User: The target is a DUF4375 domain-containing protein.

Target sequence: MTQKPTKNSTMPPSKTAMNKQVLDKVSTEHANEILKRLADEDAKISKRIEELALEYLMEVDPDGIAENVFCDLDILDVEDVWKNSGSTRYGYVDPYELAFEMFEEALEPYIDDLRKCQELSMDEKAKLHCMGILKGIDQFEREATTEFKDWAVDDPYENFIQVFEEWKNENMNPKNLEEMDEFIKINFPKWYRSVLEE

Starting binder sequence: DEERAALLRKARSLFNRFQVAFKQYFRRRRRARERLEEAEEDGASRRDRRLMAAAARRFLRRRFRKAIDLYEEYEEVVEELQ

The predicted pose of the binder on its target:
Amino acid sequence: MTQKPTKNSTMPPSKTAMNKQVLDKVSTEHANEILKRLADEDAKISKRIEELALEYLMEVDPDGIAENVFCDLDILDVEDVWKNSGSTRYGYVDPYELAFEMFEEALEPYIDDLRKCQELSMDEKAKLHCMGILKGIDQFEREATTEFKDWAVDDPYENFIQVFEEWKNENMNPKNLEEMDEFIKINFPKWYRSVLEE
Amino acid sequence: DEERAALLRKARSLFNRFQVAFKQYFRRRRRARERLEEAEEDGASRRDRRLMAAAARRFLRRRFRKAIDLYEEYEEVVEELQ
Repeated sequence: MTQKPTKNSTMPPSKTAMNKQVLDKVSTEHANEILKRLADEDAKISKRIEELALEYLMEVDPDGIAENVFCDLDILDVEDVWKNSGSTRYGYVDPYELAFEMFEEALEPYIDDLRKCQELSMDEKAKLHCMGILKGIDQFEREATTEFKDWAVDDPYENFIQVFEEWKNENMNPKNLEEMDEFIKINFPKWYRSVLEE
Repeated sequence: DEERAALLRKARSLFNRFQVAFKQYFRRRRRARERLEEAEEDGASRRDRRLMAAAARRFLRRRFRKAIDLYEEYEEVVEELQ
């Protein structure tokens, strides 16, 4: 539980505000040393530092993301739609809306990764995450043969647009916007007109 | 200061996510209406159509609530800025 302290050296004001002011004055070399000392003192903090560092250091592979997205969508089971929709003990459930929620849920981890890149101001990586997700959705729409697709006819397109909008609304880099536009124009011409309207 | 800047970024993110969720709500509302129209054209009984309409209303309430939750969280951050 945090408090809003007043200003003075012995009592913390807002913990976040005080830490930022001090860190702004610390040299890069001293910041590295502080991180190393914190990592040595506490295993939980060391793990947290490693997690953050890996997020900055990890390369983003859009083709790998696309493959994972496709596979996660392709395993969605039409039996789950049949079992959990229609007349249920909790009332009627529309199978098309259930399929939409299943599709959306499958994409959630990838969208969370995209959001994390945006929160860390890693614009290039955010763009690459978006490209990978869009490519995986398009591959599912073109290539998947599962019966689940019969209940998710519009869902690939609608989630494609939603993911693009999520990225675009937070993108501040005009070069990345130009590159994404060209990427979509070349790779997904069937949906490109709808992207222009957004 | 830096704390204020972080809150402004969070507010912007929440508002952008709200806008996306709200657009999705309208898309799903249109899809639900279209499915009800198709069911009528295909000869679905009035009882079946009423069940579908009730389910659509429940689903759309959930989608709308999701968008409003983002907006309410946005408002909380804006209030903290003041």

All structures and effects on binding discussed here are computed predictions, not laboratory measurements.

What does the binder candidate R28Q+A55S do?

Advisor: Computed binding goes up, and this candidate becomes the baseline. On binder helix 2, A55 only rests against target Y92. S55 keeps that contact and adds hydrogen bonds to target E97 and the backbone of Y92 and D94. On helix 1, Q28 stays against target F100 but gives up the arginine's salt bridges to D155 and E158, while binder R27 picks up E158. A small hydroxyl seems to suit the target's loop, though either mutation could be responsible.

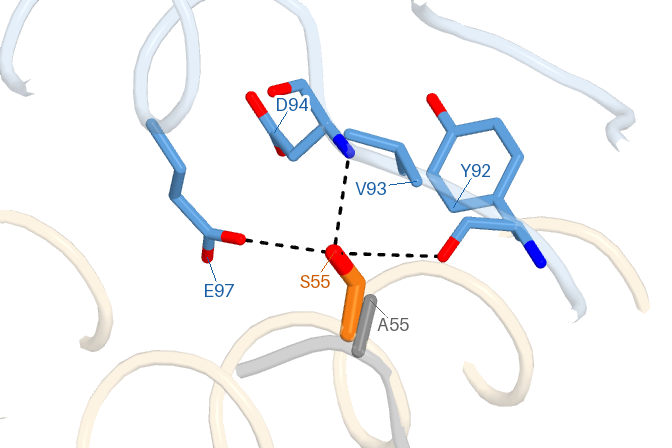
A55S beside target Y92, V93, D94 and E97, with the old side chain gray, the new one orange and target residues blue. These views use one predicted model apiece and draw its polar contacts as dashes; only those that persist from model to model count as bonds in the text.

User: With both carried forward, what about R35L+F59Y?

Advisor: The modelled interaction gets much weaker, and no reliable complex is predicted. In the baseline, binder R35 lies against target Y96 and pairs with E97, while binder F59 sits on target E97, F100 and E101. Leucine cannot form the salt bridge, and tyrosine's hydroxyl may crowd a snug site.

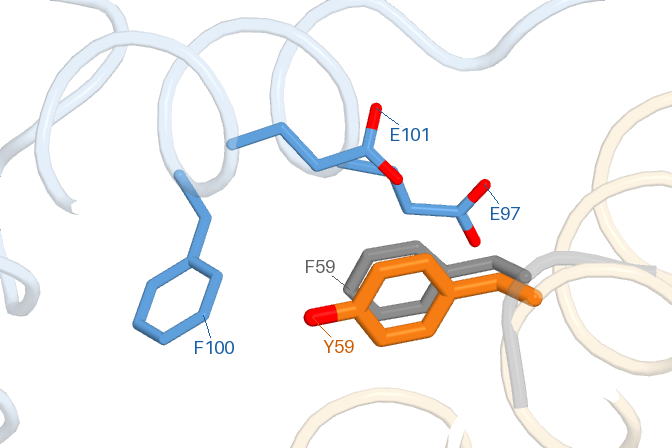
F59Y overlaid on the baseline pose, with target E97, F100 and E101.

User: How does R12W+R17E fare?

Advisor: Computed binding goes down sharply, leaving the binder's placement uncertain. On helix 1, R12 only grazes target N169, E170 and M172, and binder R17 touches the like-charged target R115. Glutamate looks like a natural partner for R115, so the contacts do not explain the loss. Tryptophan's bulk or reduced positive charge against an acidic target might contribute.

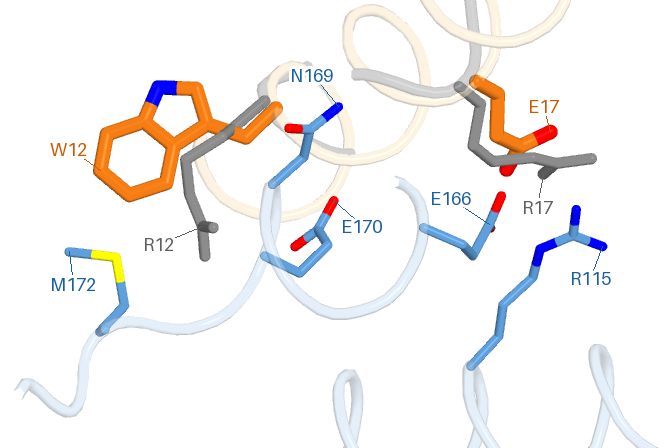
R12W+R17E overlaid on the baseline pose, with target R115, E166, N169, E170 and M172.

User: And R35I+R58E?

Advisor: This makes the modelled interaction far weaker, with no dependable bound arrangement. Isoleucine cannot keep binder R35's salt bridge to target E97. On helix 2, R58 hydrogen-bonds to the backbone of target Y92, and glutamate cannot replace it as a donor. Either loss could matter, as could added negative charge.

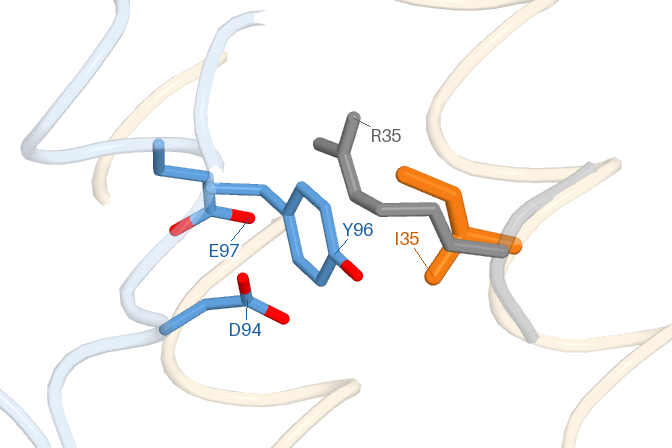
R35I overlaid on the baseline pose, with target D94, Y96 and E97.

User: What happens with Q24M+S55A?

Advisor: Computed binding stays about level, so the baseline is kept. Binder Q24 touches target F100 and hydrogen-bonds to Q162 and the E158 backbone, whereas M24 lies against all of them without those bonds. A55 retains contact with target Y92 but loses serine's hydrogen bonds, and the binder's A56 backbone lets go of target E97. The mutations may each be neutral, or they may cancel.

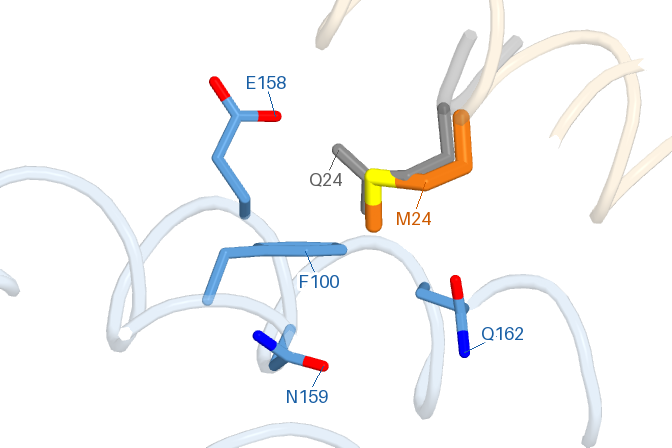
Q24M with target F100, E158, N159 and Q162.

User: What does Q28R+M52F give?

Advisor: A weaker modelled interaction. Binder R28 regains its salt bridges to target D155 and E158, but binder Q24 loses its bond to the E158 backbone, and binder N16 its bond to target E170. On helix 2, F52 meets target Y92, as methionine does. Arginine may disturb its neighbours around E158, or the rigid ring may fit less well than flexible methionine.

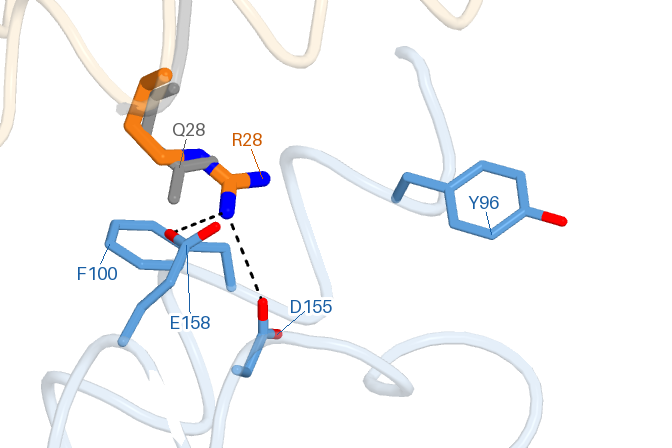
Q28R with target Y96, F100, D155 and E158.

User: How about N16K+K23Y?

Advisor: Computed binding goes far down, and the prediction settles on no clear complex. On helix 1, N16 hydrogen-bonds to target E170 and the N169 backbone, while K23 forms salt bridges with target E165 and E198. Lysine may be too long to stand in for the short amide, and tyrosine lacks the charge for those glutamates.

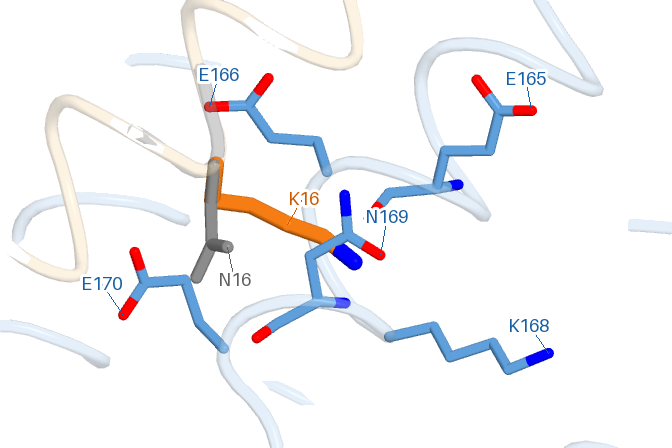
N16K overlaid on the baseline pose, with target E165, E166, K168, N169 and E170.

User: And N16D+Q28R?

Advisor: The modelled interaction becomes much weaker. Binder D16 still touches target N169, but a hydrogen bond to target E170 gives way to a close approach of negative charges. Binder R28 again bridges to target D155 and E158, while binder Q24 and R27 lose their bonds to E158. Repulsion at position 16 is a plausible cause, though arginine may share the blame.

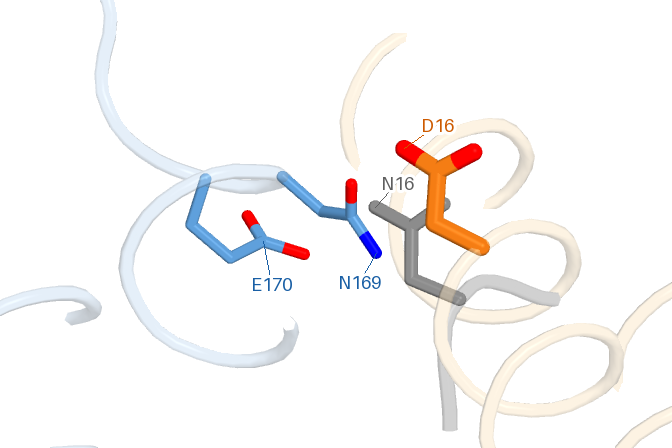
N16D with target N169 and E170.

User: What comes of Q28R+S55K?

Advisor: Computed binding goes down steeply, with no trustworthy placement. In the baseline, binder Q28 rests on target F100, and binder S55 bonds closely to target Y92, D94 and E97. Other designs with R28 still give a defined complex, so suspicion falls on lysine, which is probably too long for serine's niche despite the nearby acids.

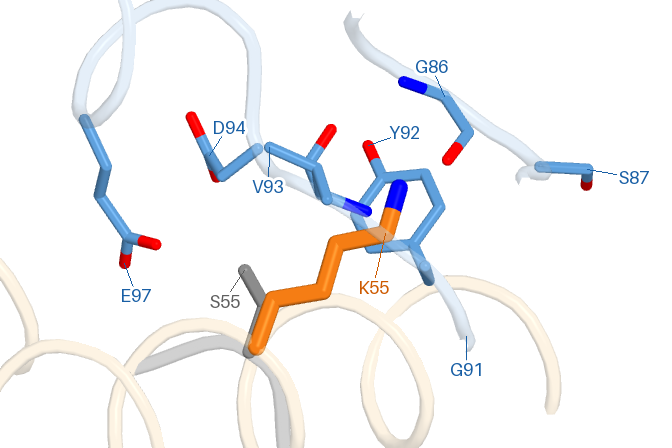
S55K overlaid on the baseline pose, with target residues including Y92, D94 and E97.

User: What about K23R+S55K?

Advisor: Again the modelled interaction is far weaker and the complex unresolved. Arginine preserves the charge that binder K23 offers target E165 and E198, although its shape differs. Lysine at 55 removes the hydroxyl that bonds to the target's loop. Its presence in both candidates supports the crowding explanation without clearing K23R.

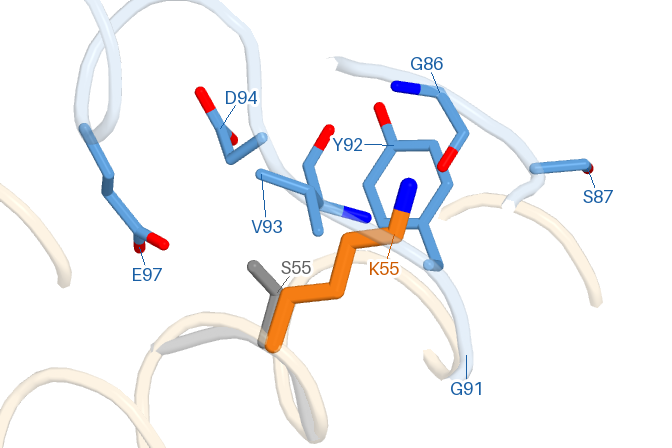
S55K overlaid on the baseline pose, near target G86, S87, G91 to D94 and E97.

User: How does R12K+R63F turn out?

Advisor: Computed binding goes down. Binder position 12 remains peripheral, with lysine just brushing target M172. On helix 2, F63 keeps the arginine's contact with target F100 but loses its salt bridge to E104, and binder Q24 slips off F100. The missing charge pair seems the likelier cause.

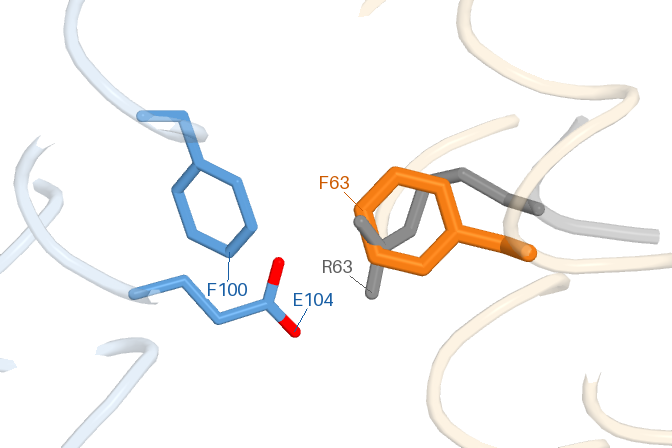
R63F with target F100 and E104.

User: And A56L+R62M?

Advisor: The modelled interaction gets much weaker, and no convincing bound structure emerges. On helix 2, the A56 backbone hydrogen-bonds to target E97, and R62 pairs with target E101. Leucine could obstruct that close backbone approach, while neutral methionine cannot maintain the salt bridge.

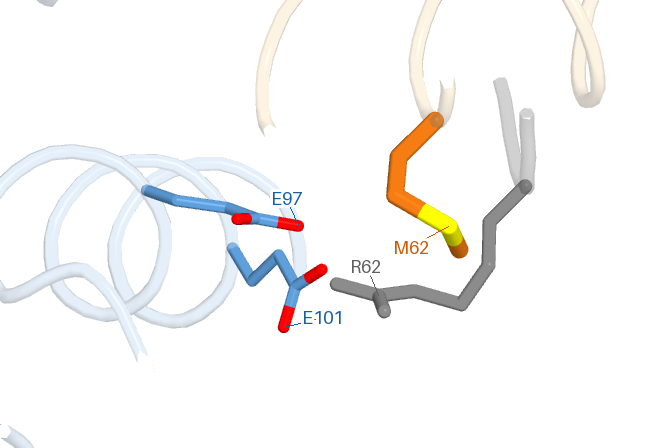
R62M overlaid on the baseline pose, with target E97 and E101.

User: What is the effect of R30K+R31H?

Advisor: It sends computed binding down. On helix 1, R30 hardly reaches target E158, and K30 makes no lasting contact. Binder R31 forms salt bridges with target D154 and E158, which become hydrogen bonds with H31. Binder R27 also loses its bridge to target E165. A shorter, mostly neutral histidine probably serves this acidic patch less well.

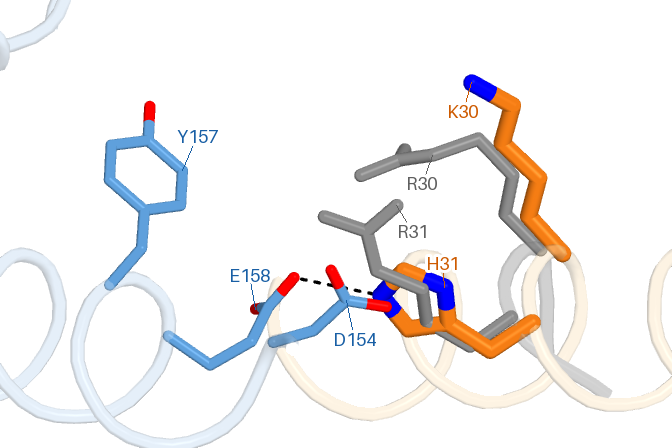
R30K+R31H with target D154, Y157 and E158.

User: What about E2A+Q24M?

Advisor: The modelled interaction gets stronger, making this the new baseline. Binder M24 again trades glutamine's hydrogen bonds for packing across target F100, E158 and Q162. At the start of helix 1, E2 has no stable contact and A2 only skims target D24, so removing the charge might ease a mild repulsion. Methionine may instead supply a benefit that S55A masks in the earlier pairing, but neither mutation is tested alone.

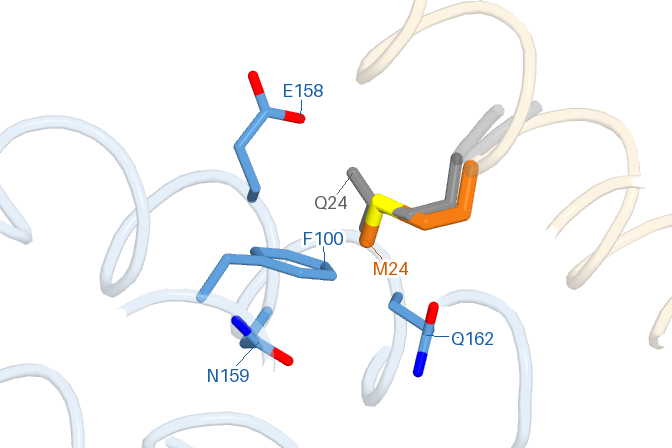
Q24M among target F100, E158, N159 and Q162.

User: From that baseline, what does R9K+D48M do?

Advisor: Computed binding goes up, and both mutations are carried forward. Neither old residue holds a steady contact. On helix 1, K9 now lies against target E119 and hydrogen-bonds to S121 and the backbone of Q118 and E119. On helix 2, M48 joins binder L51 and M52 against target Y92, and elsewhere binder R35 gains a salt bridge to target D94. Both mutations plausibly help, since an amine suits exposed carbonyls at a helix end and methionine suits an aromatic ring.

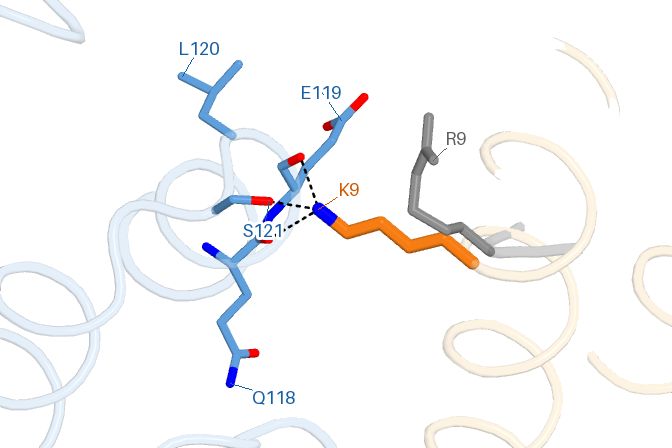
R9K with target Q118, E119, L120 and S121.

User: How does R17Y+R47E do?

Advisor: The modelled interaction comes out weaker. Binder Y17 stays against target R115 without the like-charge pairing and also touches E166, while binder N16 swaps its bond to the target N169 backbone for others nearby. Position 47 on helix 2 has no persistent contact either way. The contacts offer no clear explanation, though lost positive charge may matter.

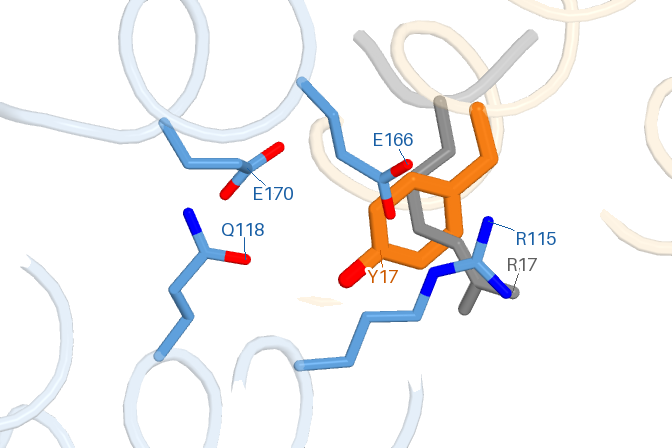
R17Y with target R115, Q118, E166 and E170.

User: And R31E+S55T?

Advisor: Computed binding goes down a long way, with no reliable pose. Glutamate replaces binder R31's attraction to target D154 and E158 with likely repulsion. Threonine keeps the hydroxyl that binder S55 uses at target Y92, D94 and E97, but adds a methyl that may crowd the loop. The charge reversal could suffice, so threonine's own effect is unknown.

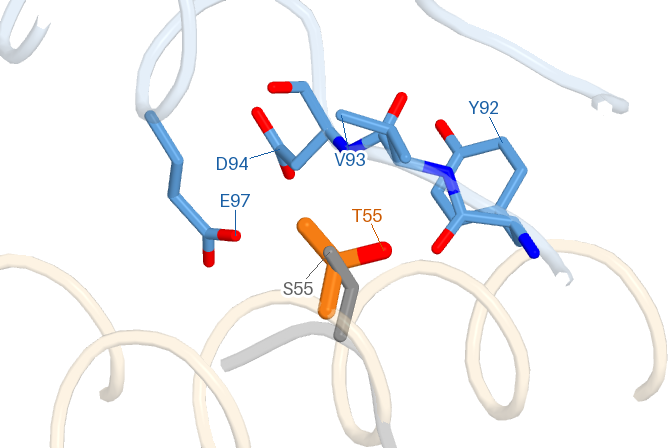
S55T overlaid on the baseline pose, with target Y92, V93, D94 and E97.

User: What happens with R35L+R62M?

Advisor: The modelled interaction gets far weaker, and the binder cannot be placed with confidence. Binder R35 pairs with target D94 and leans on Y96, while binder R62 pairs with target E101. Hydrophobic replacements might preserve some packing but cannot form either salt bridge, which probably explains the drop.

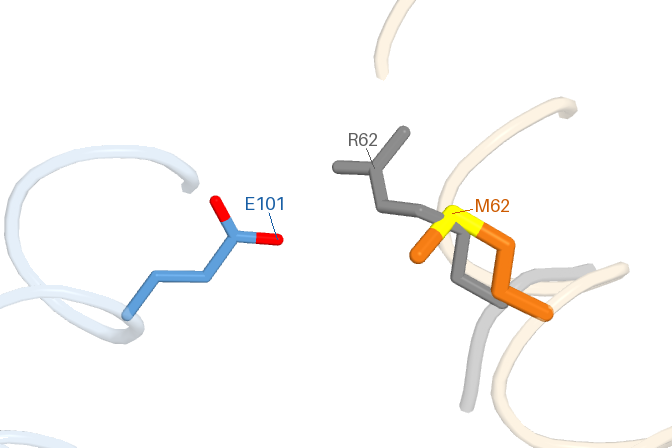
R62M overlaid on the baseline pose, with target E101.

User: Which design is best overall, and what does this target want from a binder?

Advisor: The best carries E2A+R9K+Q24M+R28Q+D48M+A55S. Its modelled interaction is far stronger than the starting design's, and its interface is confidently predicted.

Final sequence: DAERAALLKKARSLFNRFQVAFKMYFRQRRRARERLEEAEEDGASRRMRRLMAASARRFLRRRFRKAIDLYEEYEEVVEELQ

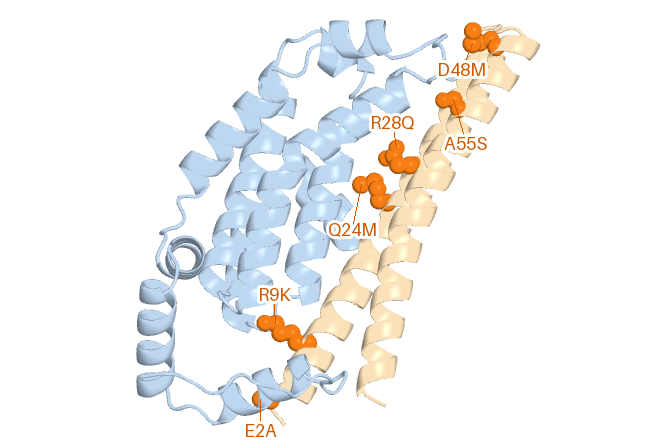
The whole final complex, with the target pale blue, the binder pale orange and side chains that differ from the start as orange spheres.

The predictions favor positive side chains on both binder helices, facing the target's acids. Binder K23 and R27 meet target E165, R31 meets D154 and E158, R35 meets D94, R62 meets E101, and R63 and K66 meet E104.

They also favor hydrophobic cover for the target's aromatic rings, with binder M48, L51 and M52 on target Y92, and binder M24 and F59 on target F100. Close polar sites appear to suit neutral side chains: binder N16 at target N169, Q28 at E158, and small S55 against the Y92 loop, with compact A56 beside it. Binder K9 extends the interface to the target backbone at Q118 and E119.

Because the mutations come in pairs, individual preferences remain inferences. Within that limit, the predictions argue against removing the positive charge at binder positions 31, 35, 62 or 63, enlarging 55 or 56, restoring arginine at 28, or adding acidic side chains, especially at 16 and 31.